Client: The target is Escherichia coli lipoprotein YghG: CASHNENASLLAKKQAQNISQNLPIKSAGYTLVLAQSSGTTVKMTIISEAGTQTTQTPDAFLTSYQRQMCADPTVKLMITEGINYSITINDTRTGNQYQRKLDRTTCGIVKA

The starting nanobody is: EVQLLESGGGLVQPGGSLRLSCAASGFTSSYSFESWVRQAPGKGPEWVSGILSNGGTTYYADSVKGRFTISRDNSKNTLYLQMNSLRAEDTAVYYCAKEELDTDTGDSKDYRGQGTLVTVSS

A model of the two together, with the target as the first chain:
């Protein structure tokens, strides 16, 4: 049988593929422009644009987005299977980058 | 081996214009996000502009909006950055980057060029 890590890698690839079918996705001045996988990580790239409907700082947005994602049943399942998510915001106002990782610990998911 | 190759940098006076090019070789892609990132001496990287490969939606940092235009020539597989009204603070090494996902296989690849120097000085 494939190792648990190899199965999680295939799932991460599939998850990135599934997310990408609907891109780009814009909400509240933040746009998800790309989803990729690397190993067991689903990598998500977001662009934050100044002068749009953005009312949150990148850190505040990431905190809210993390809460939303950690509550999503599909995301919960993926994390239970060994996937993690790396979310990166490129902030157009400053050119700075902000990053947040979602995994079992940061989502508070208790192993069954 | 897949590489991005930047060109078009140089020395220009304030108020001048340059066009940067980023030529790809060996690329195939179903979905990608291509961007320009710059790094001024002694500073961290600053994201400048990006373009989605399928639809041409463009994004710009506030520091360059209205002065820079990102574009792509699909027939030449080349990314461009037209830089107008250049200022001293635009002095930096400019890198192109490509992040891609094959929508059929889910394979992901990231590419970055070696950079081209732009110096804005009188």
């Amino acid at each position: 049988c494939a190792s648990h890590n190899e199965n999680a890698s295939l799932l991460a690839k599939k998850q990135a593929q599934n997310i990408s079918q609907n891109l780009p996705i814009k909400s509240a001045g933040y746009t998800l422009v790309l989803a990729q996988s690397s190993g067991t990580t689903v990598k998500m790239t977001i662009i934050s644009e100044a002068g749009t409907q953005t009312t949150q700082t990148p850190d505040a947005f990431l905190t809210s987005y993390q809460r939303q994602m950690c509550a999503d049943p599909t995301v919960k399942l993926m994390i239970t299977e060994g996937i993690n998510y790396s979310i990166t915001i490129n902030d157009t106002r400053t050119g700075n980058q902000y990053q947040r990782k979602l995994d079992r610990t940061t989502c508070g998911i208790v192993k069954a | 081996e897949v590489q991005l190759l930047e060109s078009g940098g140089g020395l220009v006076q304030p108020g001048g214009s340059l066009r940067l090019s980023c030529a790809a070789s060996g690329f195939t892609s179903s979905y990608s996000f291509e961007s320009w990132v710059r790094q001024a001496p002694g500073k961290g990287p600053e994201w400048v502009s990006g373009i989605l490969s399928n639809g041409g939606t463009t994004y710009y940092a506030d520091s360059v909006k209205g002065r820079f235009t990102i574009s792509r020539d699909n027939s030449k597989n080349t990314l461009y950055l037209q830089m107008n009204s250049l200022r001293a603070e635009d002095t930096a090494v400019y890198y192109c980057a490509k992040e891609e996902l094959d929508t059929d296989t889910g394979d992901s690849k990231d590419y970055r060029g070696q950079g081209t120097l732009v110096t804005v000085s009188s």

Consultant: All structures and binding outcomes here are computed predictions, not measurements.

Client: Numbering each chain sequentially, what do the nanobody's CDR3 edits p.Glu99Tyr and p.Lys109Thr do?

Consultant: They rank far worse than the start, which remains our reference. Glu99 rests against target Leu34 and the Lys109 backbone hydrogen-bonds to target Gln36, but the variant cannot be placed reliably, so the cause is unclear.

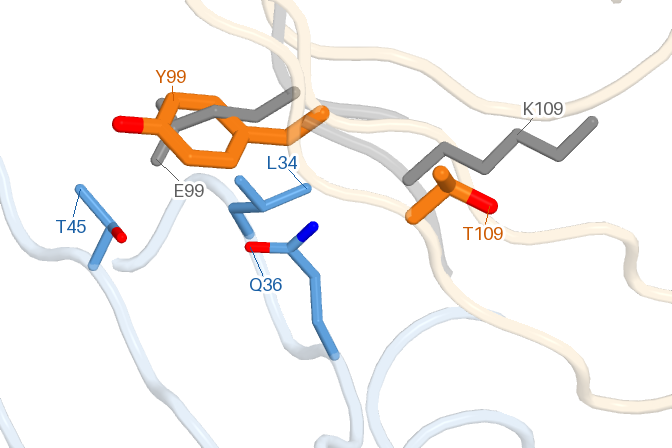
Edits p.Glu99Tyr and p.Lys109Thr, with old side chains gray, new ones orange, and target Leu34, Gln36 and Thr45 blue. Throughout, dashed lines are the polar contacts of just the one model drawn; only those that persist from model to model count as bonds in the text.

Client: And p.Thr105Gln with p.Asp107Arg, also in CDR3?

Consultant: The modelled interface deteriorates sharply. Thr105 only grazes the target, but Asp107's salt bridge to target Lys13 disappears and the binder shifts. Placing a positive charge near that lysine may be responsible.

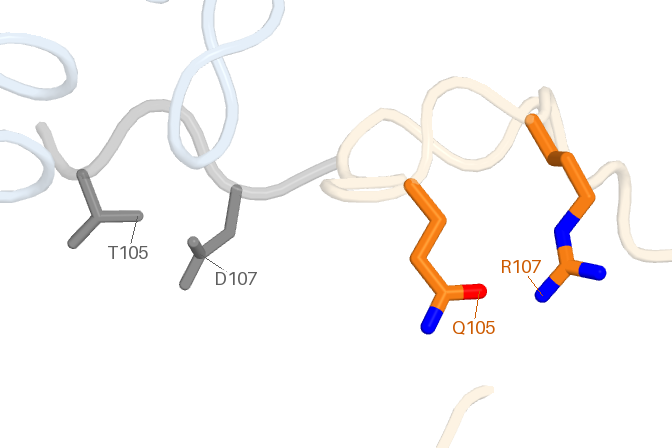
Edits p.Thr105Gln and p.Asp107Arg, with the old binder overlaid on the new pose.

Client: What about p.Tyr59Val in CDR2?

Consultant: Binding is far less likely, by the model. Tyr59 lies against target Val33, Ile47 and Glu49. Valine is probably too short to cover them, and no dependable pose emerges.

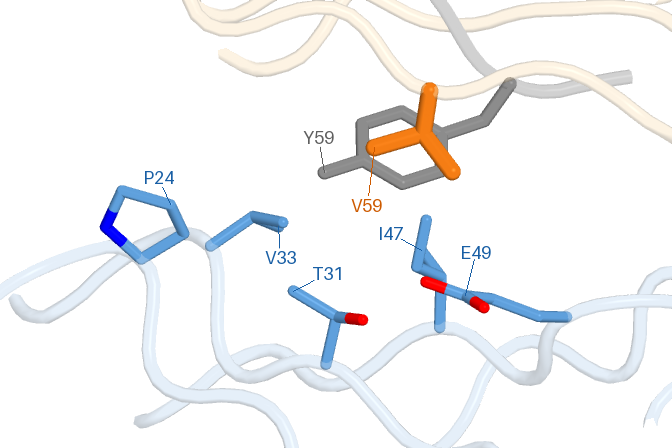
Edit p.Tyr59Val near target Val33, Ile47 and Glu49.

Client: How does p.Ser108Gly in CDR3 fare?

Consultant: It ranks better and becomes the reference. Serine touches target Gln36 and hydrogen-bonds to the target's Ser37 backbone. Glycine bonds to Ser37 backbone to backbone, and binder Gly106 joins in, although Lys109 loses its bond. Glycine's flexibility plausibly lets the loop settle against this strand.

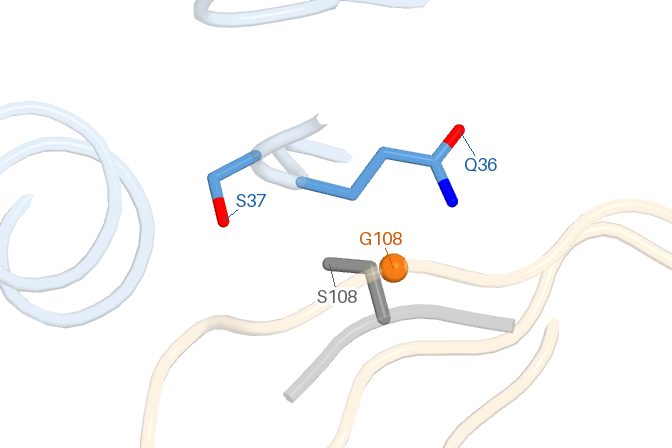
Edit p.Ser108Gly beside target Gln36 and Ser37.

Client: And p.Asp104Arg in the same loop?

Consultant: The ranking hardly moves, so Asp104 stays. Both residues bond to target Gln17 through their backbone, which may explain the tolerance. Elsewhere, some packing is gained and binder Asp107 loses its salt bridge.

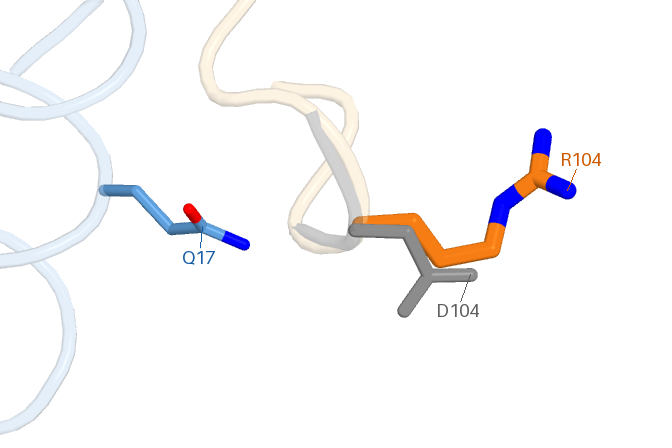
Edit p.Asp104Arg beside target Gln17.

Client: What comes of the nearby p.Leu101Val and p.Thr103Leu?

Consultant: The modelled interface improves slightly, and both are kept. Val101 retains contact with target Gln36 and adds Leu34. Leu103 keeps the backbone bond to target Gln17, adds one to Gln21 and touches Ser20 on that helix. Either edit could account for the gain.

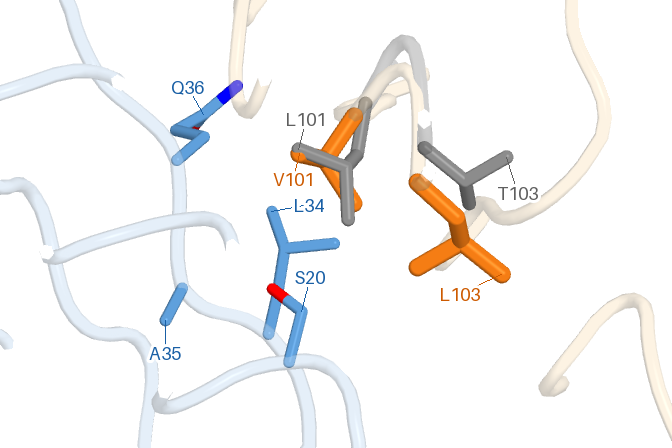
Edits p.Leu101Val and p.Thr103Leu near target Ser20, Leu34 and Gln36.

Client: In CDR1, what about p.Tyr31Arg with p.Phe33Leu?

Consultant: This pair ranks slightly better and joins the reference. Position 31 trades target Leu23, Leu34 and a bond to Val33's backbone for a bond to Ser20's backbone. Binder Leu33 keeps target Ile47 but loses Val33. With packing also lost elsewhere, the contacts don't explain the gain.

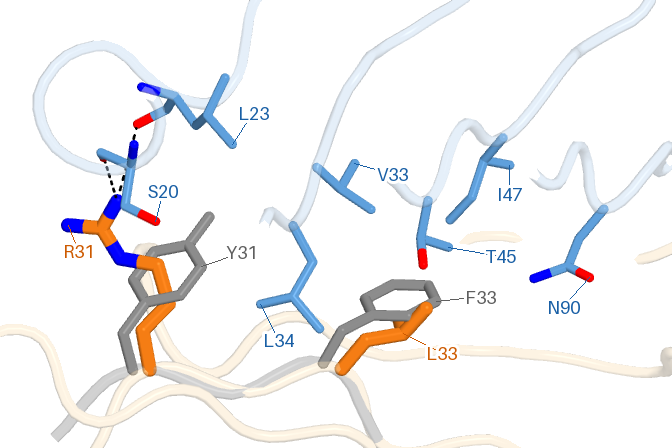
Edits p.Tyr31Arg and p.Phe33Leu near target Ser20, Val33 and Ile47.

Client: What does p.Asp107Glu do?

Consultant: It ranks about level and isn't kept. Glutamate loses the packing against target Lys13 but preserves the salt bridge, suggesting charge matters more than length.

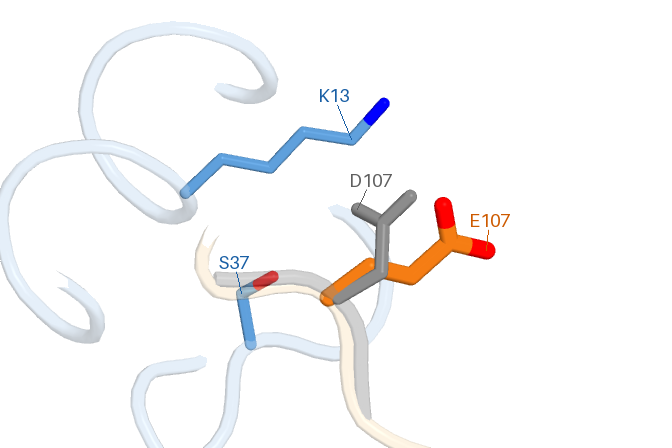
Edit p.Asp107Glu near target Lys13 and Ser37.

Client: And p.Tyr59Leu with CDR3's p.Gly106Ser?

Consultant: By the model, this variant is far less likely to bind. In the reference, Tyr59 covers target Ile47 and Glu49, and Gly106 bonds to target Ser37. The variant has no trustworthy pose for comparison.

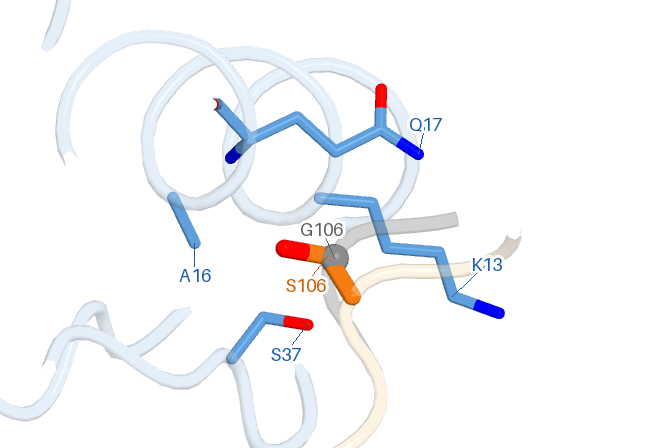
Edit p.Gly106Ser near target Lys13, Gln17 and Ser37.

Client: How about p.Glu99Val with p.Asp107Tyr?

Consultant: That ranks worse. Val99 rests on target Leu34, which Glu99 now only brushes, while Tyr107 touches target Lys13 without a salt bridge. The lost charge pair is a plausible cause, though not isolated.

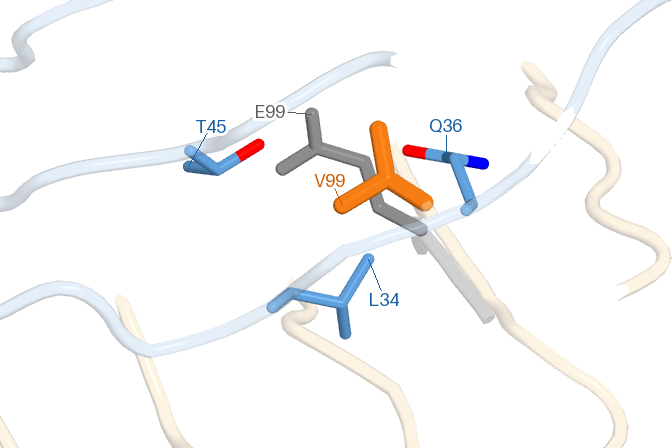
Edit p.Glu99Val near target Leu34, Gln36 and Thr45.

Client: What about a trial of p.Gly106Ser alone?

Consultant: The modelled interface deteriorates. Serine keeps the bonds to target Ser37 and touches Gln17, but binder Leu103 loses its bond to that glutamine, perhaps through crowding. The earlier pair's larger drop suggests p.Tyr59Leu adds harm.

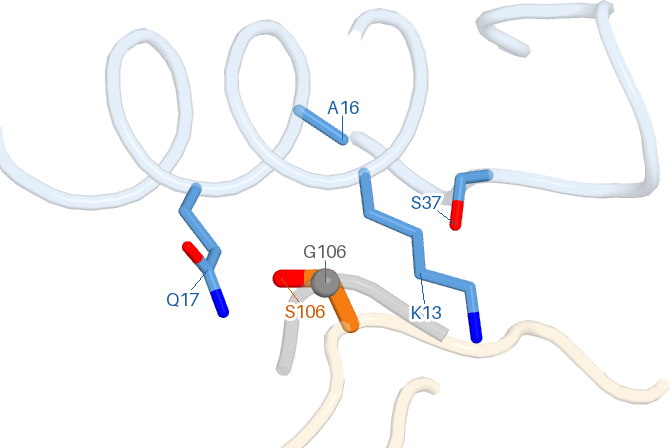
Edit p.Gly106Ser beside target Ala16, Gln17 and Ser37.

Client: And p.Val101Thr?

Consultant: It ranks slightly worse. Packing against target Gln36 gives way to a hydrogen bond with the target's Ala35 backbone, which may not repay taking a hydroxyl out of water.

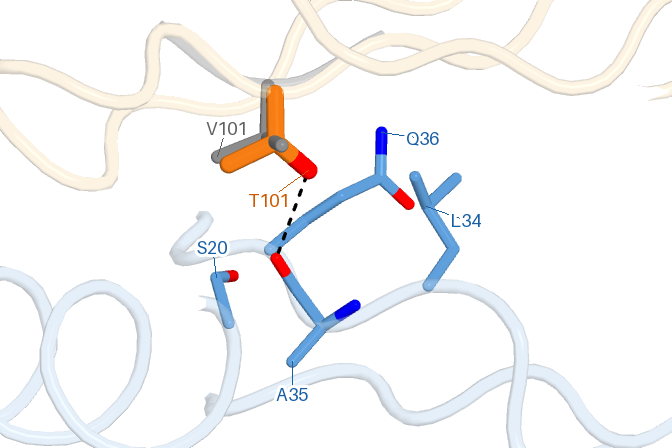
Edit p.Val101Thr beside target Ala35 and Gln36.

Client: What happens with p.Arg31Trp and CDR3's p.Glu100Ser?

Consultant: Binding is about as likely, by the model, and the reference stands. Trp31 exchanges the bond to target Ser20 for one to Val33's backbone and leans on target Leu23 and Pro24. Ser100 preserves the backbone bond to target Gln36.

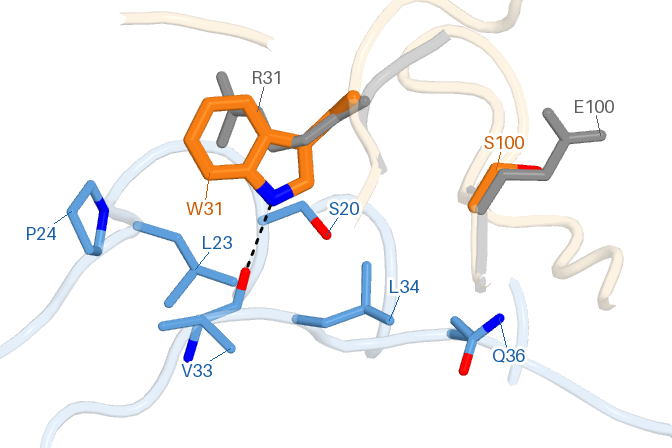
Edits p.Arg31Trp and p.Glu100Ser near target Leu23, Pro24, Val33 and Gln36.

Client: And p.Tyr59Met with p.Asp104Gln?

Consultant: Together they rank worse. Methionine reaches target Ile47 but loses Glu49, while Gln104 keeps the backbone bond to target Gln17. Since position 104 tolerates arginine, the missing ring is the likelier cause.

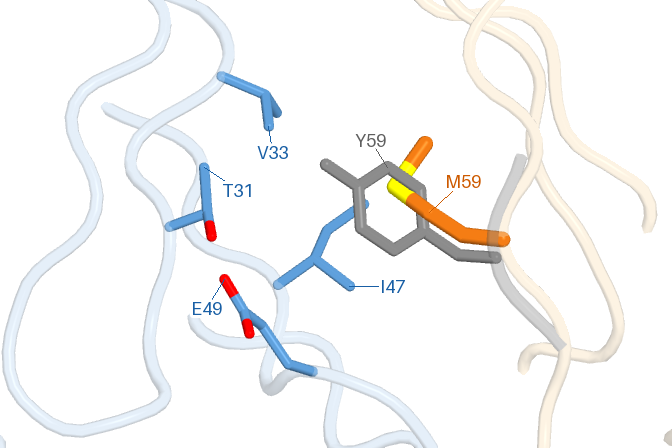
Edit p.Tyr59Met near target Ile47 and Glu49.

Client: What of p.Asp107Glu with p.Gly108His?

Consultant: The modelled interface deteriorates badly. Histidine adds hydrogen bonds to target Gln36 and Lys43, yet the salt bridge to target Lys13 goes, as does binder Gly106's backbone pairing with target Ser37. Glu107 alone is tolerated, so histidine's bulk probably displaces the loop.

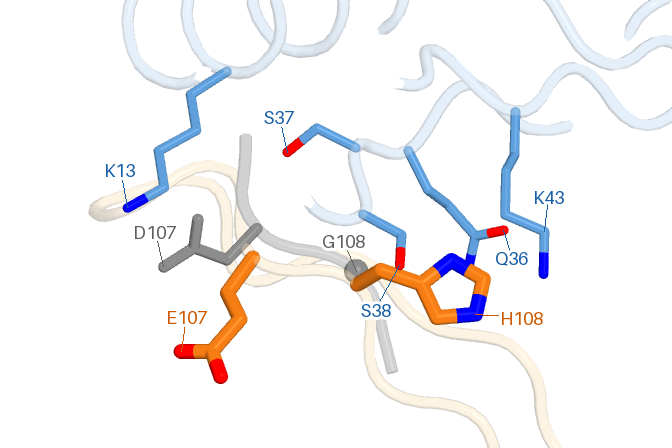
Edits p.Asp107Glu and p.Gly108His near target Lys13, Gln36, Ser37 and Lys43.

Client: How do p.Glu99Ser and p.Lys109Thr fare?

Consultant: The ranking is essentially unchanged, and neither is kept. Position 99 still only skims the target, while Thr109 gains a backbone bond to target Gln36. This hints that tyrosine drives the first trial's drop, though the reference differs.

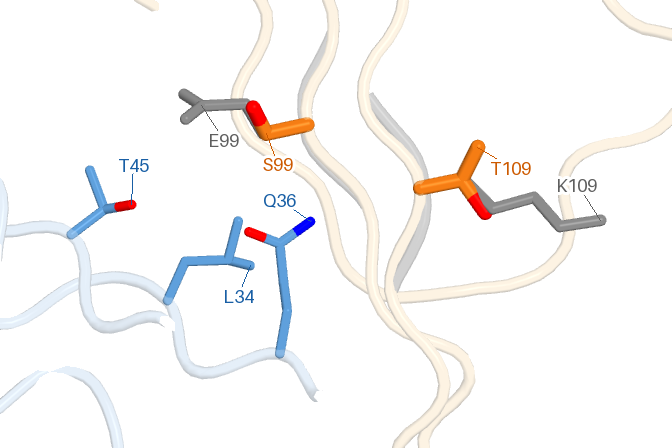
Edits p.Glu99Ser and p.Lys109Thr near target Leu34 and Gln36.

Client: And p.Glu100Ser by itself?

Consultant: The modelled interface holds steady, so Glu100 stays. Its bond to target Gln36 uses the binder's backbone, which serine supplies too.

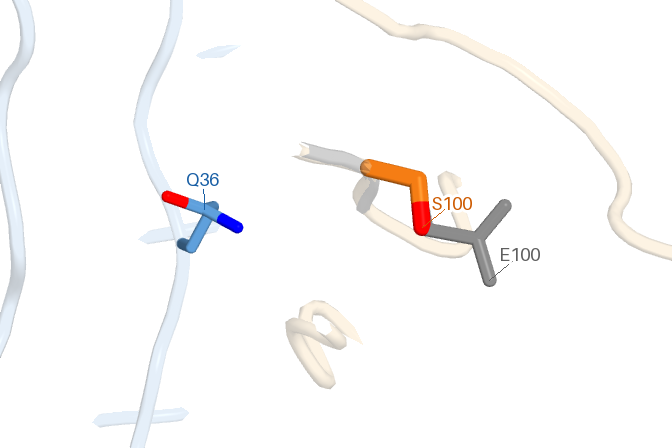
Edit p.Glu100Ser beside target Gln36.

Client: What about p.Arg31Leu with p.Lys109Gln?

Consultant: They rank alongside the reference, which stays. Leu31 swaps the bond to target Ser20 for contact with target Leu34, and Gln109, like lysine, scarcely reaches target Gln36.

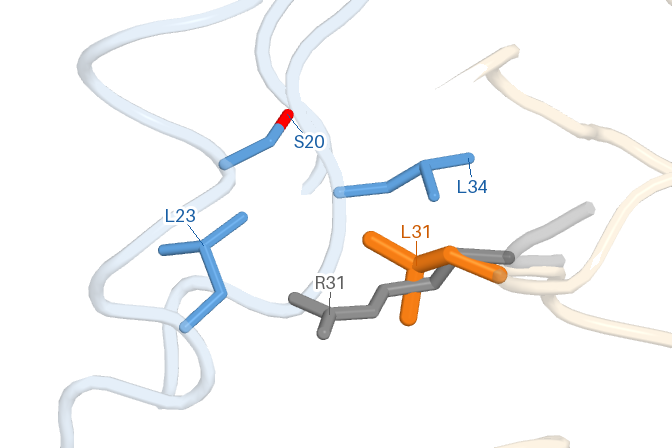
Edit p.Arg31Leu near target Ser20, Leu23 and Leu34.

Client: And p.Leu33Ser with p.Asp107Leu?

Consultant: The model finds binding far less likely, with no convincing pose. The edits remove both a hydrophobic partner for target Ile47 and the charge facing target Lys13, and either loss could matter.

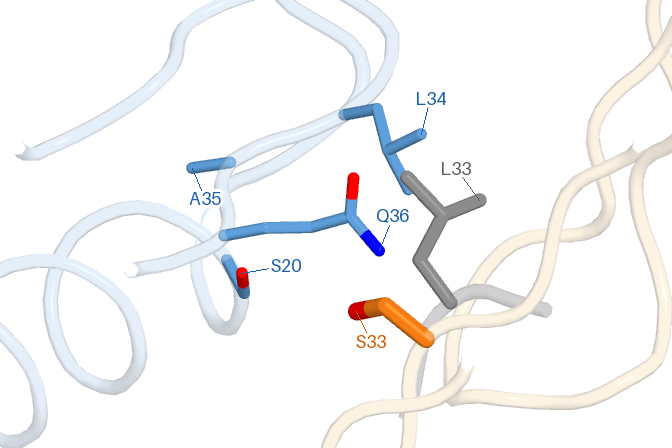
Edit p.Leu33Ser, with the old binder overlaid on the new pose, near target Ser20, Leu34 and Gln36.

Client: Which design is best overall?

Consultant: The one carrying p.Tyr31Arg, p.Phe33Leu, p.Leu101Val, p.Thr103Leu and p.Ser108Gly, which ranks far better than the start and has a confidently predicted interface: EVQLLESGGGLVQPGGSLRLSCAASGFTSSRSLESWVRQAPGKGPEWVSGILSNGGTTYYADSVKGRFTISRDNSKNTLYLQMNSLRAEDTAVYYCAKEEVDLDTGDGKDYRGQGTLVTVSS

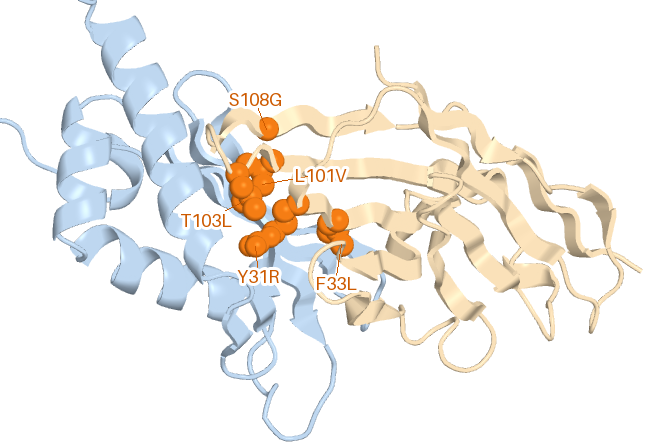
The final complex, with the target pale blue, the binder pale orange and changed side chains as orange spheres.

Client: What does this target want from a binder?

Consultant: The predictions favor a CDR3 whose backbone lies against target Gln17, Gln36 and Ser37, with glycines at binder positions 106 and 108, an acidic residue at 107 facing target Lys13 and, mildly, valine over threonine at 101. Around target Ile47, they favor Tyr59's ring and probably a hydrophobic residue at binder position 33.

Binder Asp110 also pairs with target Lys43, and framework Glu46, Trp47 and Asp62 meet the target between Asn90 and Gly95, though no trial tests these. Binder positions 31, 100, 104 and 109 appear permissive.

The predictions argue against shrinking Tyr59, adding side chains at 106 or 108, and probably removing the negative charge at 107 or placing a large ring at 99.